Nanobody variants against a secretion system sorting domain protein

The target is a secretion system C-terminal sorting domain-containing protein from the Bacteroidota/Chlorobiota group.

Target sequence: MKKLFFFICLLSLSSVSFSQKKESNKNFEVYPNPAIDYLNIKFDGKSNIMNKSFSVHSLIGNKVDITTENLSENTIRISLRDLNSGFYFLSLTDKSTERREIVKFLKIN

Starting nanobody, numbered sequentially: EVQLVESGGGLVQPGRSLTLSCAASGSNFEDYLYGWYRQAPGKQRELVAAIYLKWTEYADSVKGRFTISRDNAKNSIYLQMNSLRPEDTALYYCARESDSPGGMDYWGQGTQVTVSS

A model of the two together, with the target as the first chain:
Amino acid sequence: MKKLFFFICLLSLSSVSFSQKKESNKNFEVYPNPAIDYLNIKFDGKSNIMNKSFSVHSLIGNKVDITTENLSENTIRISLRDLNSGFYFLSLTDKSTERREIVKFLKIN
Amino acid sequence: EVQLVESGGGLVQPGRSLTLSCAASGSNFEDYLYGWYRQAPGKQRELVAAIYLKWTEYADSVKGRFTISRDNAKNSIYLQMNSLRPEDTALYYCARESDSPGGMDYWGQGTQVTVSS
Repeated sequence: MKKLFFFICLLSLSSVSFSQKKESNKNFEVYPNPAIDYLNIKFDGKSNIMNKSFSVHSLIGNKVDITTENLSENTIRISLRDLNSGFYFLSLTDKSTERREIVKFLKIN
Repeated sequence: EVQLVESGGGLVQPGRSLTLSCAASGSNFEDYLYGWYRQAPGKQRELVAAIYLKWTEYADSVKGRFTISRDNAKNSIYLQMNSLRPEDTALYYCARESDSPGGMDYWGQGTQVTVSS
């Protein structure tokens, strides 16, 4: 949580704002959006990527077949090449907590 | 508060057409995903059509016969049902997605469509 007064004091230290904490409701990023051929899911360094499961669903709710690739220890790539243009849901489930996160994304050609 | 009110149901003969309407209240009508669901007696509720922005999608059982649309000026969603069949008989619901993606939290009370000779 940052106060405006604190931010003003840090303007002379703008390069230091890289080290400032940012509050996030998510421990992952999904990009690009819109997506063409792939979608990346990047987890922060504290996440156990092996404890996640993934699925993609069409707008009407049909599960679609996807293939995945580990780009790094904290980044998964989903291939979208076989998907039609449109909106989809990415579902991420943490197996240990059973917490489910849903992200809408747009596939374009 | 989001309220959804369906209308336009009735008794129709097979092969005929019917248009359902759903009036939505609340702010930011155009920002949300809407769907038409139906539930036949003894069956699970099924999503038959969905609309988000300009994108639409349909269940296989209704593709080519049903068309979902919306009118942002009237805060309304429509389901045009052509070439109706007895198996389309159901209580039809309009629904809006939750404030967070992945579910439907807001439902109308439904409008009955009965297809019978």

Every structure, gain, loss and tie described here is computed rather than measured.

1. Is the G102L variant predicted to outperform the starting design, whose CDR3 Gly102 only grazes target Phe89, Arg100 and Ile102? No, it underperforms, so the start remains the working design. The variant has no reliable pose; perhaps the loop needs glycine's small size or flexibility.

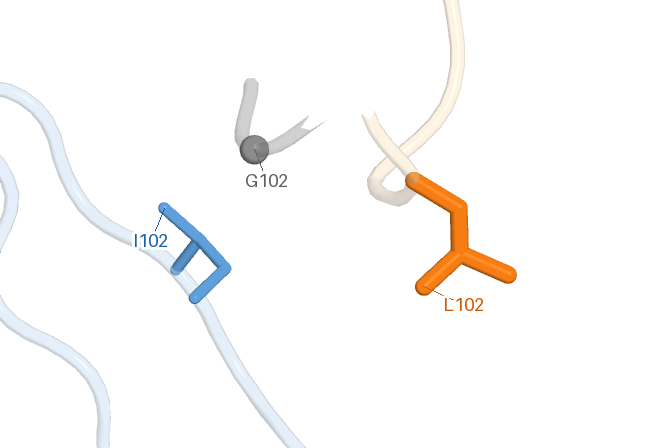
G102L overlaid on the earlier pose near target Ile102, with the old residue gray, the new one orange and the target blue. These views use one predicted model apiece and draw its polar contacts as dashes; the text counts only contacts that most of the models share.

2. Is L33I expected to undermine binding, given that CDR1 Leu33 rests against target Leu59 and Phe89? Yes, it undermines it. The variant cannot be placed with confidence. Isoleucine is similarly hydrophobic but branches nearer the backbone, which may fit this pose poorly.

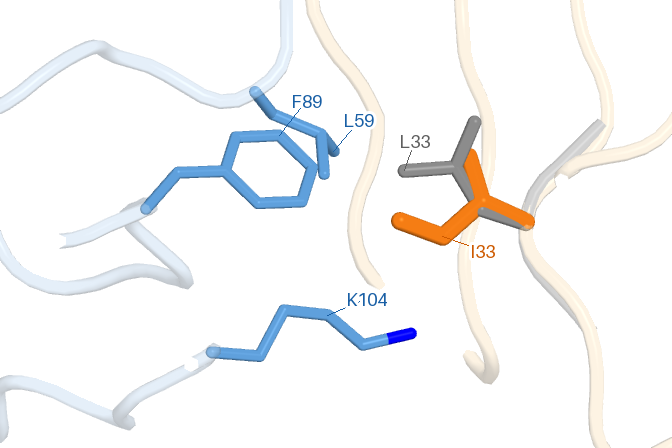
L33I overlaid on the earlier pose, with target Leu59, Phe89 and Lys104.

3. Does Y58M, replacing a CDR2 tyrosine that brushes target Ile60, strengthen, weaken or preserve predicted binding? It strengthens it, by this estimate, and joins the working design. Met58 makes no lasting target contact, so the benefit is probably indirect. The modelled interface also rearranges, with binder Leu33, Ala50 and Glu57 now meeting target Phe87.

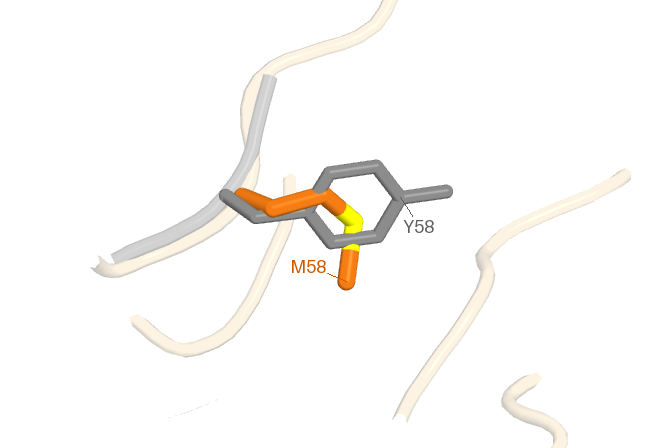
Y58M with the binders superimposed and no target residue near enough to draw.

4. With binder Leu33 now against target Leu59, Phe87 and Lys104, is the L33I variant predicted to hold on as well as the working design? Yes, about as well, and Leu33 stays. Ile33 keeps target Leu59 and Lys104 and trades Phe87 for Phe89. Set beside round 2, this suggests that a mutation's cost depends on the surrounding interface.

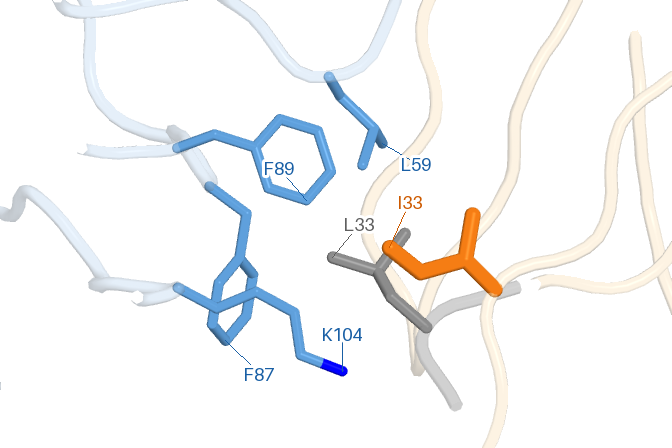
L33I among target Leu59, Phe87, Phe89 and Lys104.

5. Is the T56Q variant predicted to outperform the working design, whose CDR2 Thr56 skims target Phe87? No, they perform alike, and Thr56 stays. Gln56 remains just as peripheral, which may explain the tie. Binder Met104 picks up target Phe89 without evident benefit.

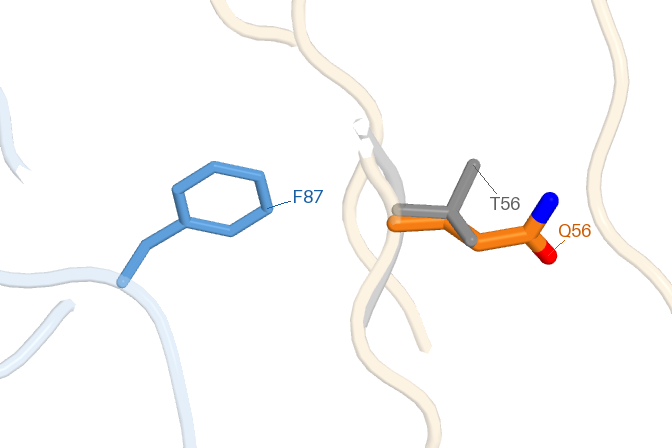
T56Q beside target Phe87.

6. Is A50I expected to undermine binding where CDR2 Ala50 sits against target Phe87? Yes, severely. No trustworthy pose emerges, plausibly because a spot that suits alanine's methyl group has no room for isoleucine.

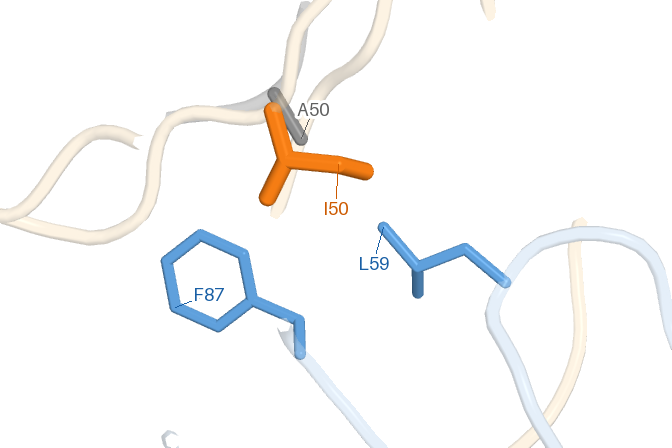
A50I overlaid on the earlier pose, with target Leu59 and Phe87.

7. CDR2 Glu57 lies against target Gly86 and Phe87 and hydrogen-bonds to the latter's backbone. Does E57S strengthen, weaken or preserve predicted binding? It strengthens it greatly, by this estimate, and the working design becomes Y58M+E57S. Ser57 still meets target Phe87, while binder Trp55 gains target Asn33 and binder Met104 gains target Phe89. Removing a long, charged side chain from an aromatic surface may be worth more than the lost hydrogen bond.

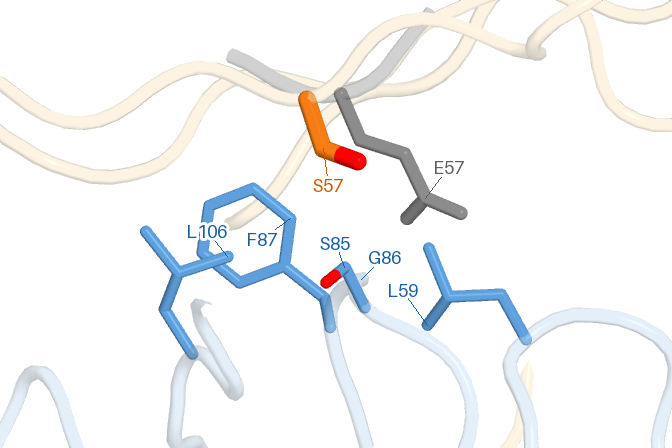
E57S with target Leu59, Ser85, Gly86, Phe87 and Leu106.

8. CDR2 Trp55 covers target Asn33, Pro34, Phe87 and Leu106. Is the W55I variant predicted to hold on as well as the working design? No, it holds on far less well. Ile55 misses target Pro34, and binder Met104 leaves target Phe89. A side chain branched close to the backbone may spread poorly over this patch.

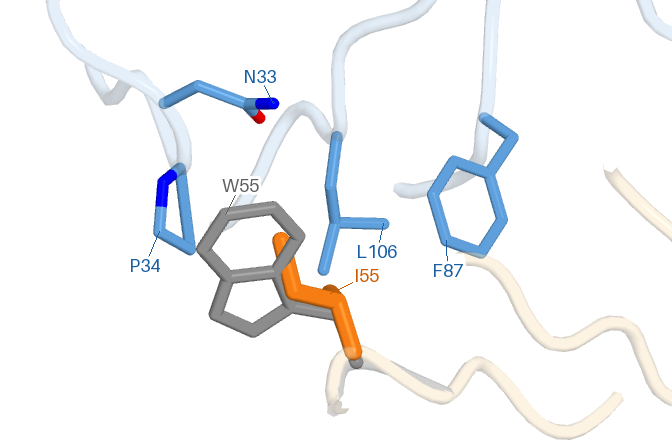
W55I facing target Asn33, Pro34, Phe87 and Leu106.

9. Is the I51Y variant predicted to outperform the working design, whose CDR2 Ile51 scarcely reaches target Phe87? No, they perform alike, and Ile51 stays. Tyr51 is equally marginal, but the pose shifts: binder Asp31 loses its backbone hydrogen bond to target Lys104, and binder Trp55 leaves target Asn33. Neither contact therefore seems essential.

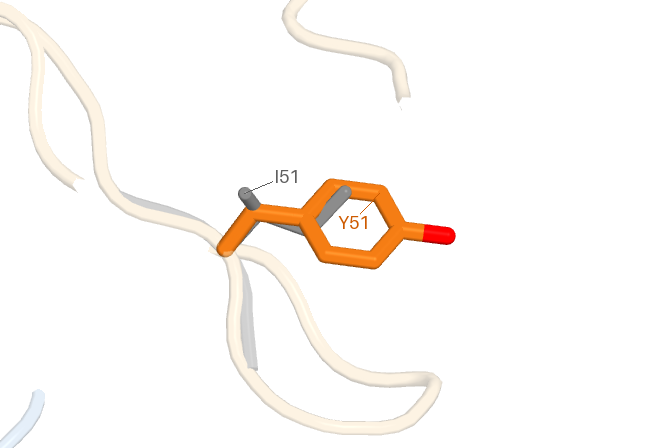
I51Y with the binders superimposed and no target residue within drawing range.

10. Is E97R expected to undermine binding where CDR3 Glu97 touches target Phe89 and forms a salt bridge with target Lys104? Yes, badly. The variant finds no dependable pose. The likely cause is charge reversal, which replaces attraction to the lysine with repulsion.

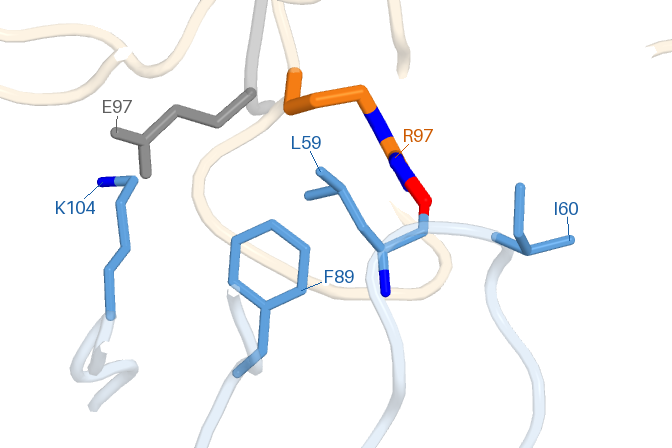
E97R with target Leu59, Ile60, Phe89 and Lys104.

11. Does W55Y strengthen, weaken or preserve predicted binding where binder Trp55 meets target Asn33, Pro34, Phe87 and Leu106? It weakens it, by this estimate. Tyr55 loses target Asn33, binder Asp31 loses its hydrogen bond to target Lys104, and binder Met104 parts from target Phe89. An aromatic ring alone seems insufficient, and the hydroxyl may suit this largely nonpolar patch poorly.

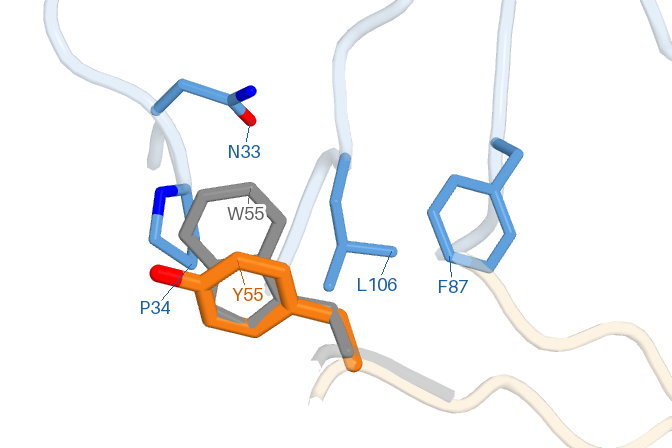
W55Y beside target Asn33, Pro34, Phe87 and Leu106.

12. Is the A50L variant predicted to hold on as well as the working design, whose Ala50 abuts target Phe87? No, it holds on much less well. As with isoleucine, no convincing pose appears, which points to bulk as the problem, wherever the side chain branches.

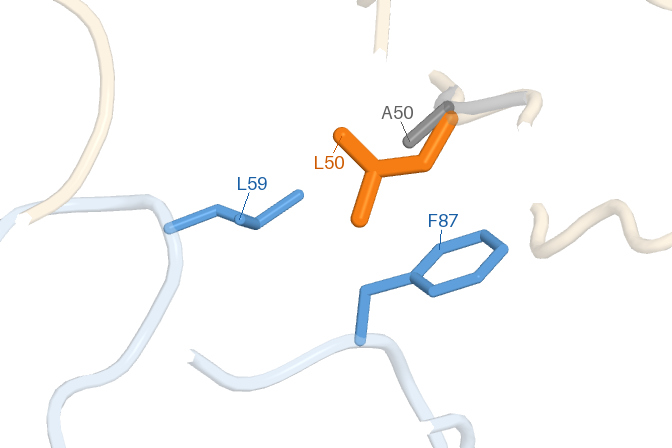
A50L overlaid on the earlier pose, with target Leu59 and Phe87.

13. Is the W55L variant predicted to outperform the working design, whose Trp55 spans target Asn33, Pro34, Phe87 and Leu106? No, they perform alike, and Trp55 stays. Leu55 keeps all but Asn33, suggesting that nonpolar coverage including Pro34 is what matters. Binder Met104 loses target Phe89 here too, so that loss alone cannot explain rounds 8 and 11.

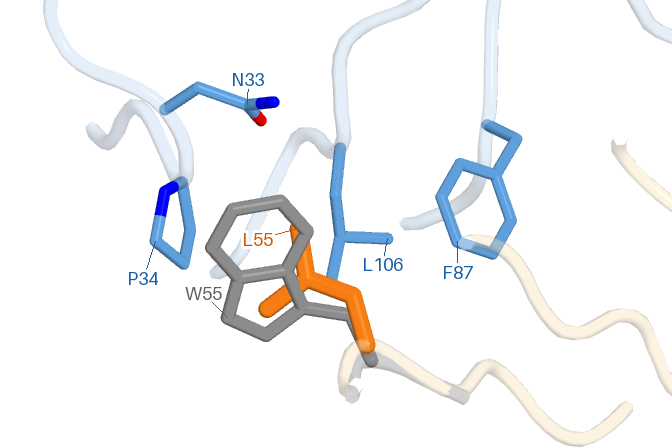
W55L against target Asn33, Pro34, Phe87 and Leu106.

14. Is S57T expected to undermine binding where binder Ser57 touches target Phe87? Yes, it undermines it. Thr57 contacts target Gly86 as well, as glutamate did, and binder Met104 loses target Phe89. Both larger residues trail serine, so space is probably tight.

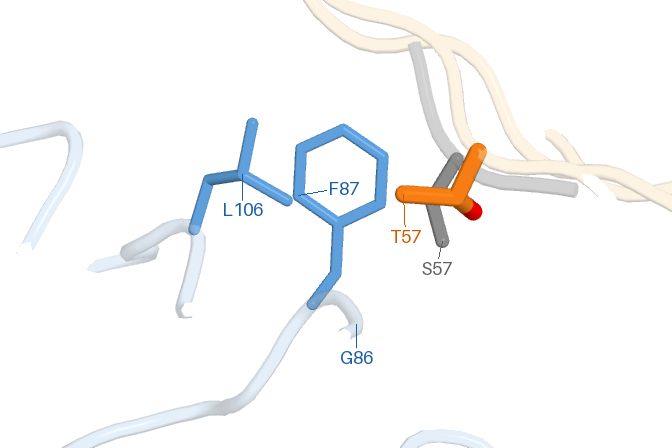
S57T near target Gly86, Phe87 and Leu106.

15. Does T56L strengthen, weaken or preserve predicted binding where binder Thr56 lightly brushes target Phe87 and Leu106? It preserves it, by this estimate, and Thr56 stays. Leu56 makes the same glancing contacts, so its extra hydrophobic surface probably goes unused.

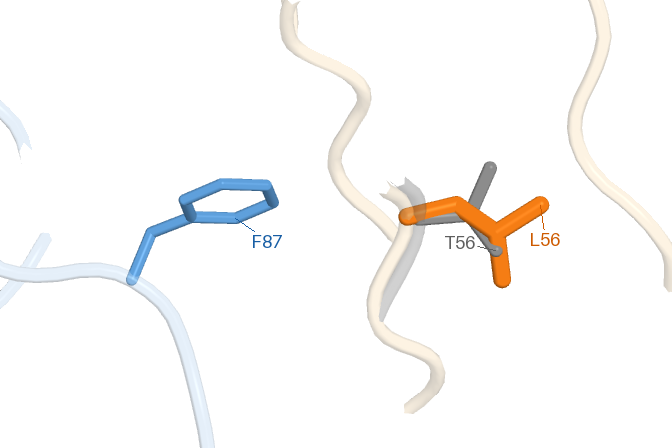
T56L with the binders superimposed, beside target Phe87.

16. Is the Y52N variant predicted to hold on as well as the working design, whose CDR2 Tyr52 leans on target Phe87 and Lys104? No, it holds on far less well. Asn52 keeps only Phe87. Binder Asp31 loses its hydrogen bond to target Lys104, and binder Glu97 and Met104 lose target Phe89. New contacts from framework Tyr37 and Leu47 to target Ile60 do not compensate. Asparagine is probably too short and polar to replace the bridging ring.

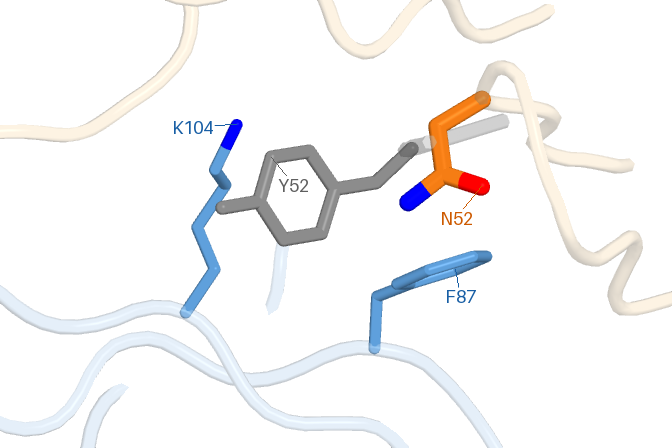
Y52N with target Phe87 and Lys104.

The best design of the series is Y58M+E57S. It is predicted to bind far better than the start, with moderate confidence in its modelled interface.

Final sequence: EVQLVESGGGLVQPGRSLTLSCAASGSNFEDYLYGWYRQAPGKQRELVAAIYLKWTSMADSVKGRFTISRDNAKNSIYLQMNSLRPEDTALYYCARESDSPGGMDYWGQGTQVTVSS

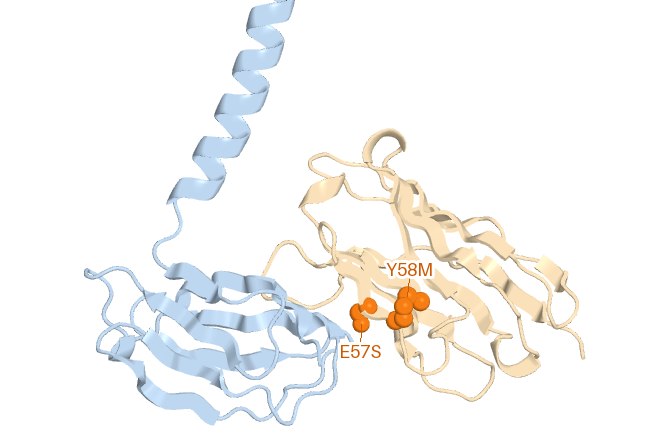
The final complex, with the target pale blue, the binder pale orange and the Y58M+E57S side chains as orange spheres.

The predictions favor a binder that surrounds target Phe87 with snugly fitting side chains and offers target Lys104 a negative charge. On the binder, that means Glu97 for the salt bridge, Tyr52 to span those two target residues, and Leu33 to reach both along with target Leu59. Binder positions 50 and 57 do best small, as alanine and serine. Position 55 favors tryptophan or leucine over target Pro34, Phe87 and Leu106. Methionine is preferred to tyrosine at binder position 58, though its own contacts do not explain why, while positions 51 and 56 tolerate the mutations tried.

The predictions argue against added bulk at binder positions 50, 57 and 102, isoleucine or tyrosine at 55, a short polar residue at 52, and a positive charge at 97.